# Reshaping a minibinder against 6-carboxy-5,6,7,8-tetrahydropterin synthase

The surface we will look at is a largely helical patch on 6-carboxy-5,6,7,8-tetrahydropterin synthase from Halobacteriovoraceae, edged by loops and a short stretch of strand. A 93-residue minibinder covered it with its first and third helices. Every structure and outcome here was computed, so the effects on binding may be believable but have not been measured.

The target sequence: MQKFTSTKLLRGYPCTHRQWKAESHCRFVHGYSRDFYFEFACKELTKEGWVVDFGSFKEIKAWLSHMFDHTFLASHDDPALNHFKQLDKEGIIQLRQLPNAGMEGTAQFVFDQVSKMIDEMTNGRAWVTKVEVRENEKNSAYLENDNPSSERV

The starting binder: NQDEEEERLIEYLVSELSSLFRRMFRLYEEGNYDDEEEVRKIRREAREAAKEVLKKIKSPKHKRDAKRLTKLFEKAFDELEEDMKEARRKANQ

Backbone model:
């Protein structure tokens, strides 16, 4: 049985974060204009011959902007979290909390949400197989999981 | 706690706006470019979902987040409506 794959690159999400456990300079707050690269798969194309309809990305873009456009990402377990919450109350940052605010954790977080969106949009016909979060020309992290959403564990 | 409850309300709003967007997107997929009544109903339901969430939110932070989220989805709805209008024009040529 054939498997069809398509890709999408969504660019230009400026946000900041820190990896508080890092011994390197990544423990300091820093930021990039992040890009999100997706791979999708299906066994059956739409009647138009697509894996995922291009219009589907308007919804995904809206959610990505909510999370990653001029926001500050902090891990739930960051010991400075109460300071960041205070800065957010003062209107200095737009705080977003993730289980893991590093690039790998961001890739997982995006993979999970976009997988849910695609599953609901396509009634399980298509699924996400890869999310890559790129912070600059040199550095990225990605998650691959080539299983339909109903079979994921 | 109230902070966690308001985060869940934001997540609920994402889910509701996404569901409404998909309902409008089905019109586009099906070639129903002229169903202005259903589009108006969808847009009205999106506004009401946002209003309902905002009534329950007390935190200025979560009010800002919910309002911004709503504006982001309104832009997505506007773009889809423009796509439908363009498709209608092409179908009538």
């Amino acid at each position: 049985m054939q498997k069809f794959t398509s890709t999408k690159l969504l660019r230009g999400y400026p946000c900041t974060h820190r990896q508080w456990k890092a011994e390197s300079h990544c423990r300091f707050v820093h930021g990039y204009s992040r890009d999100f690269y997706f791979e999708f798969a299906c066994k059956e194309l739409t009647k138009e011959g697509w894996v995922v309809d291009f219009g589907s990305f308007k919804e995904i873009k809206a959610w990505l902007s909510h999370m990653f456009d001029h926001t500050f990402l902090a891990s739930h377990d960051d010991p400075a979290l109460n300071h960041f919450k205070q800065l957010d109350k003062e209107g200095i940052i737009q705080l977003r909390q993730l289980p893991n605010a590093g690039m790998e954790g961001t890739a997982q977080f995006v993979f999970d949400q976009v997988s849910k969106m695609i599953d609901e949009m396509t009634n399980g016909r298509a699924w996400v197989t890869k999310v890559e979060v790129r912070e600059n020309e040199k550095n990225s992290a990605y998650l691959e999981n080539d299983n339909p959403s109903s079979e994921r564990v | 706690n109230q902070d966690e409850e308001e985060e869940r309300l934001i997540e609920y709003l994402v889910s509701e706006l996404s569901s409404l967007f998909r309902r409008m997107f089905r019109l586009y997929e099906e070639g129903n470019y002229d169903d202005e009544e259903e589009v108006r109903k969808i847009r009205r339901e999106a506004r009401e979902a946002a209003k309902e969430v905002l009534k329950k939110i007390k935190s200025p932070k979560h009010k800002r987040d919910a309002k911004r989220l709503t504006k982001l989805f309104e832009k997505a709805f506007d773009e889809l409506e423009e796509d439908m209008k363009e498709a209608r024009r092409k179908a009538n040529q």

Each candidate added mutations to the best binder so far, the current lead, and was compared with it. Mutations always refer to the binder.

## R22Y, L69I and A76L

We began on both helices. R22 made salt bridges with target E59 and E120 and touched M121, while L69 rested on target H66 and A76 on K58.

Predicted binding was much weaker, and the starting design remained the lead. No reliable bound structure emerged. The bulkier residues at 22 and 76 may have crowded the interface, or isoleucine may have fitted poorly.

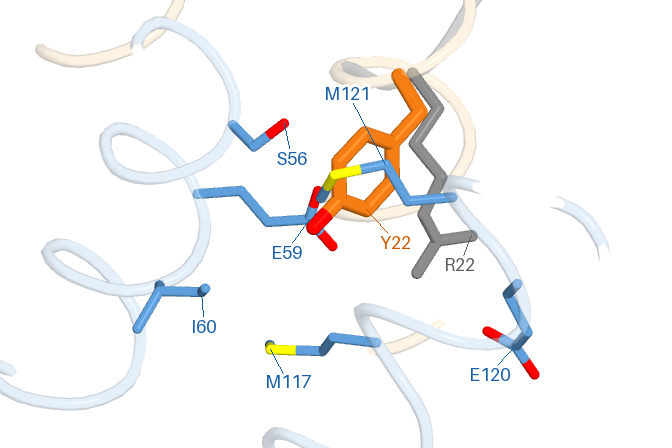
R22Y, laid onto the earlier design's pose near target E59, E120 and M121, with the old side chain gray, the new one orange and target residues blue. Dashes in these pictures mark polar contacts in a single prediction; a bond that most other predictions lack is treated as absent in the text.

## F25L and K61S

F25 lay against target D53 and G55. K61 formed a salt bridge with target D88 and a hydrogen bond to the L95 backbone, close to the positive R96.

This candidate was a better predicted binder and became the current lead. L25 kept the G55 contact, and S61 hydrogen-bonded to D88. Elsewhere, binder D3 and E7 reached target K89 and Q97, while binder R64 lost its bond to the D88 backbone. Serine may have relieved repulsion from R96 while still engaging D88, though the two mutations cannot be separated.

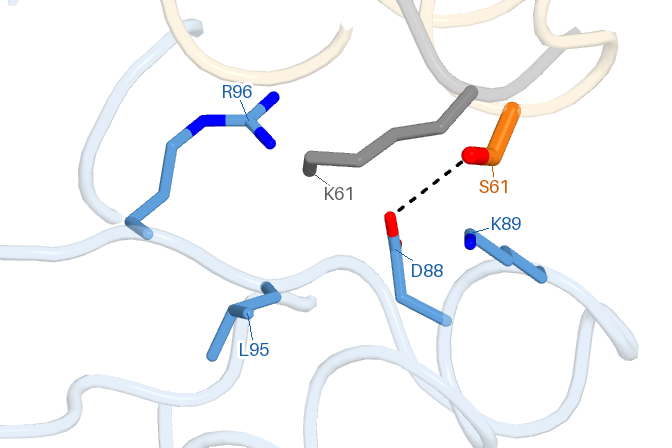
K61S beside target D88, K89, L95 and R96.

## L72I and E79Q

On the third helix, L72 sat against target A62, S65 and H66, and E79 lay along target K58.

The pair was predicted to diminish binding sharply, and we kept the lead. The model could not place the binder with confidence. Isoleucine branches close to the backbone and may have suited this spot less well, while glutamine gave up a negative charge near a lysine.

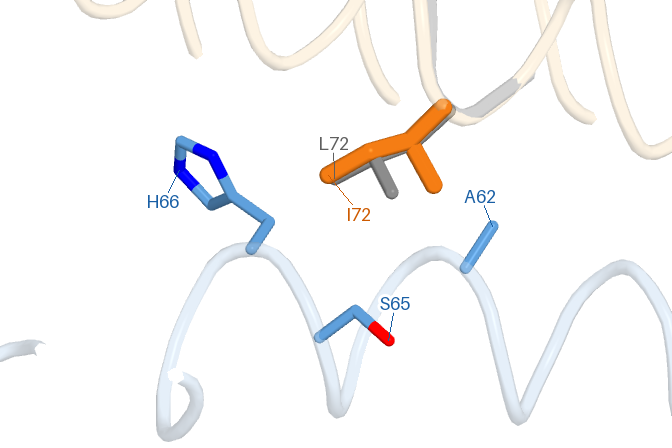
L72I facing target A62, S65 and H66.

## L25F and Y28M

Back on the first helix, L25 touched target G55, whereas Y28 had no lasting contact.

Predicted binding was essentially unchanged, so neither mutation was kept. F25 covered target D53, G55 and M121, and M28 still made no stable contact. Position 25 apparently accepted either hydrophobic side chain.

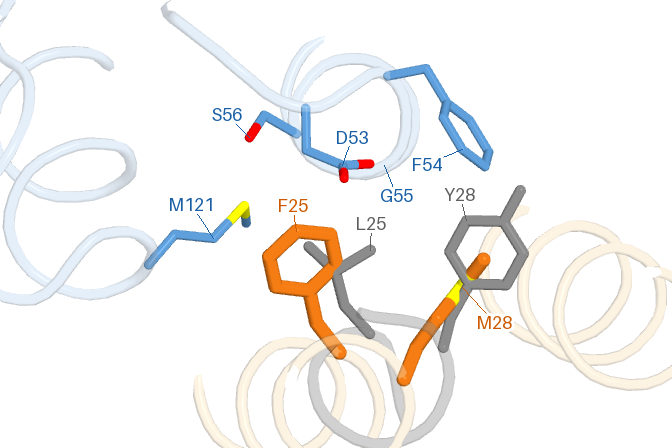
L25F and Y28M with target D53, G55 and M121.

## F21L and R64F

F21 rested on target K58 and E59. R64 formed a salt bridge with target D88, touched Q94 and lay near R96.

The result was a far poorer predicted binder, and the lead stood. With no dependable pose, we can only infer that leucine covered less of the target helix, or that phenylalanine was ill suited to the polar surroundings of D88.

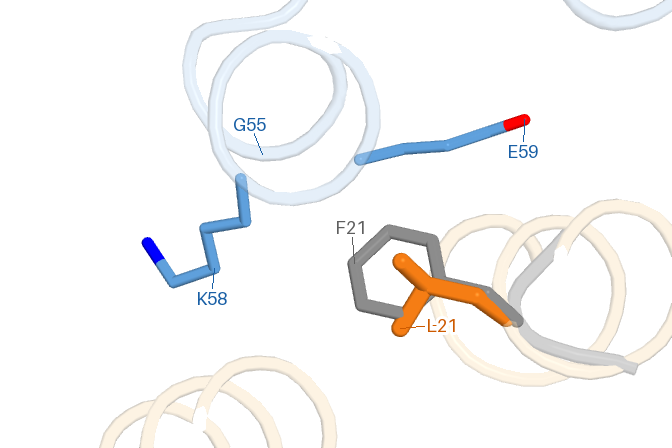
F21L, laid onto the earlier design's pose by target G55, K58 and E59.

## R22T and R68K

R22 still paired with target E59 and E120 and touched M121. R68 bonded to the backbone of target S65, H66 and D69 and formed a salt bridge with D69, near R96.

Predicted binding was improved, and both mutations were carried forward. T22 nestled against target E120 and M121. K68 touched target H66 and hydrogen-bonded to Q94 and the D69 backbone, still near R96. Binder V14, S19 and F21 also picked up target W63, E120 and M121, respectively. Salt bridges were lost, so perhaps the shorter side chains together let the helices settle more snugly.

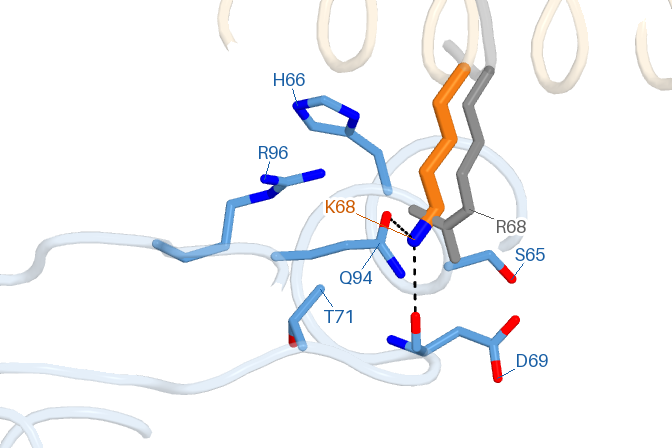
R68K among target H66, D69, Q94 and R96.

## S18A and L25P

In the current lead, S18 hydrogen-bonded to target E59, and L25 leaned on target M121.

These mutations were predicted to weaken binding greatly and were dropped. No convincing complex formed in the model. Alanine has no hydroxyl to offer E59, and proline, lacking a backbone amide hydrogen, probably disrupted the helix.

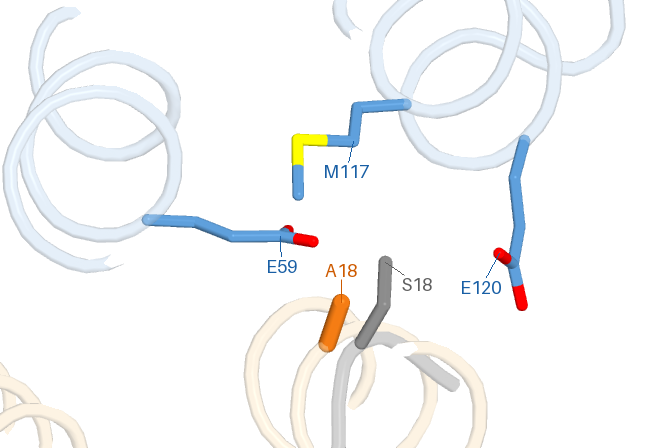
S18A, laid onto the earlier design's pose near target E59, M117 and E120.

## V14W, S61D and D65L

V14 touched target W63, and S61 hydrogen-bonded to target D88. D65 also lay near D88 and made a salt bridge with target R96.

Here predicted binding was strongly reduced, leaving the lead in place. The binding mode was uncertain, with several possible causes. Tryptophan may have been too large, aspartate would face the like-charged D88, and leucine could not pair with R96.

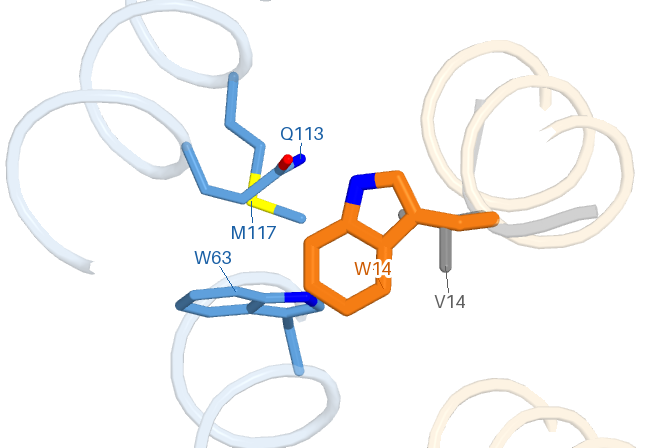
V14W, laid onto the earlier design's pose beside target W63, Q113 and M117.

## V14L, M24L and A46V

V14 again rested on target W63. Neither M24 nor A46, on the second helix, had a persistent target contact.

The trio was predicted to strengthen binding and gave us a new lead. L14 stayed on W63, while L24 and V46 remained outside the interface. Binder S19 lost its bond to target E120, and binder R64 moved away from target Q94 and R96. Leucine may have covered the tryptophan ring better, or the other mutations may have firmed up the binder's fold; the contacts do not settle it.

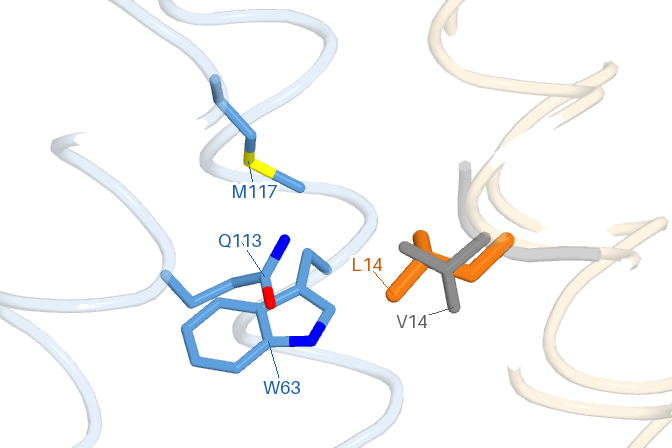
V14L with target W63, Q113 and M117.

## E29Q and R44K

E29 sat near another negative charge, target D53. R44 had no regular partner on the target.

Predicted binding was about the same, and we stayed with the current lead. Q29 only grazed target K47 and D53, and K44 remained out of contact. Any repulsion at this edge was probably minor.

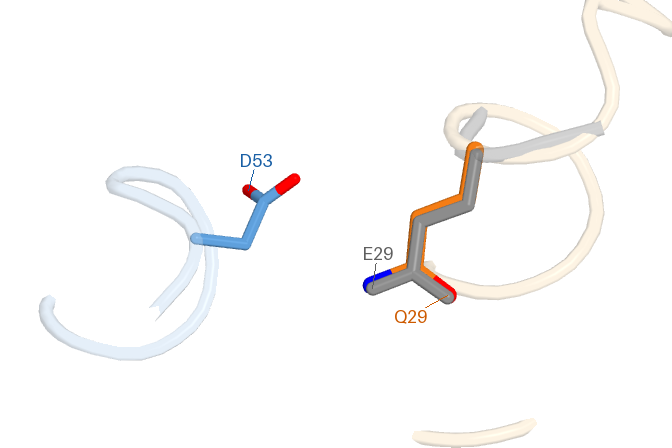
E29Q near target D53.

## E7A and K68R

E7 hydrogen-bonded to target Q97. K68 touched target H66 and bonded to Q94 and the D69 backbone.

This candidate was neither a better nor a poorer predicted binder, and the lead was retained. A7 lost hold of the target. R68 kept those hydrogen bonds and regained the target D69 salt bridge and S65 backbone bond, while binder R64 returned toward target Q94 and R96. Either basic residue seemed workable at 68, although gains and losses may have cancelled.

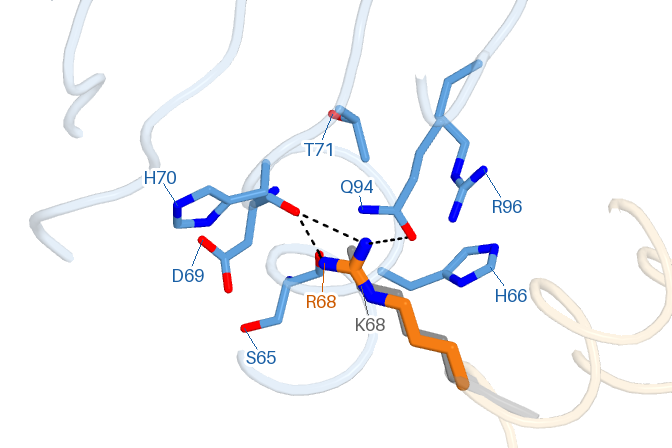
K68R among target S65, D69, Q94 and R96.

## E7D and R64L

E7 held its hydrogen bond to target Q97, and R64 donated one to the backbone of target D88.

With these mutations, predicted binding was far weaker, so both were discarded. There was no trustworthy pose. Since the E7 bond had just seemed dispensable, suspicion falls on R64, now replaced in two unsuccessful candidates, though never alone.

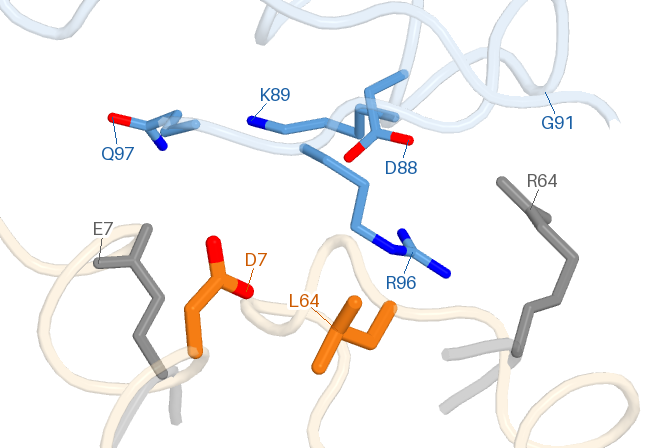
R64L and E7D, laid onto the earlier design's pose near target D88, R96 and Q97.

## L14Y, L25A and L72M

Each of these leucines touched the target: L14 at W63, L25 at G55 and M121, and L72 at A62, S65 and H66.

The combination was predicted to diminish binding greatly, and the lead held. Y14 stayed on target W63 and added a hydrogen bond to Q113, and M72 kept leucine's partners, but A25 lost contact. Binder E29 came against target D53, while binder E7 and R26 lost their bonds to target Q97 and the M121 backbone. Stripping the hydrophobic cover at 25 is one plausible cause.

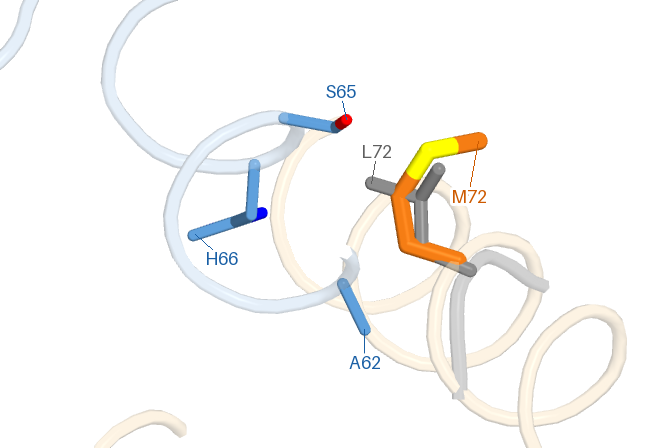
L72M against target A62, S65 and H66.

## E7M, T22I and A91L

E7 was bonded to target Q97, T22 rested on target E120, and A91 had no sustained contact.

Predicted binding showed little change, and none of these mutations was adopted. M7 merely brushed target Q97, and L91 stayed clear. I22 touched target E120 and M121, while binder F21 lost M121, so one contact may simply have replaced another.

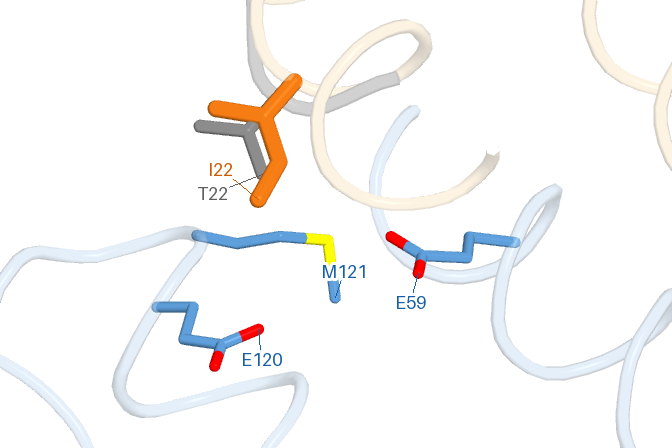
T22I near target E59, E120 and M121.

## L69N and L72I

L69 and L72 both lay on target H66, with L72 extending to A62 and S65.

This was a much poorer predicted binder, and we set it aside. The model found no secure placement. Polar asparagine and a differently branched isoleucine may have spoiled the packing around H66.

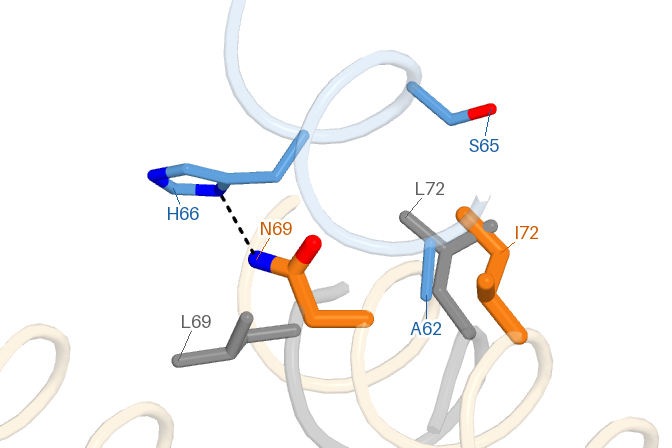
L72I and L69N by target A62, S65 and H66.

## The resulting design

The best design overall carried F25L, K61S, R22T, R68K, V14L, M24L and A46V. It was a far better predicted binder than the start, with a confidently modelled interface.

Its sequence: NQDEEEERLIEYLLSELSSLFTRLLRLYEEGNYDDEEEVRKIRREVREAAKEVLKKIKSPSHKRDAKKLTKLFEKAFDELEEDMKEARRKANQ

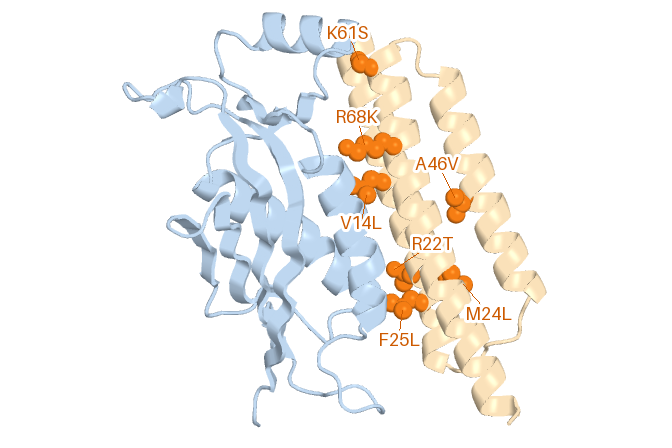
The final complex, with the target pale blue, the binder pale orange and side chains that differ from the start as orange spheres.

## What this target wants

The predictions favor hydrophobic side chains along the target helix running from G55 to H66. Binder L14 covered target W63, F21 and L25 covered G55 and M121, F73 lay on E59 and A62, and L69 and L72 flanked H66. Leucine or phenylalanine served at binder position 25, and compact threonine or isoleucine at 22.

Around that center, they favor matched polar partners: binder S18 for target E59, S61 and R64 for D88, D65 for R96, lysine or arginine at 68 for the D69 loop, and D83 for K58. Binder positions 7, 28, 29, 44 and 91 appeared tolerant.

Because mutations came in groups, the warnings are provisional. The predictions argue against large aromatics at binder position 14, alanine or proline at 25, an acid at 61, hydrophobic replacements for R64, and disturbing F21 or the leucines at 69 and 72.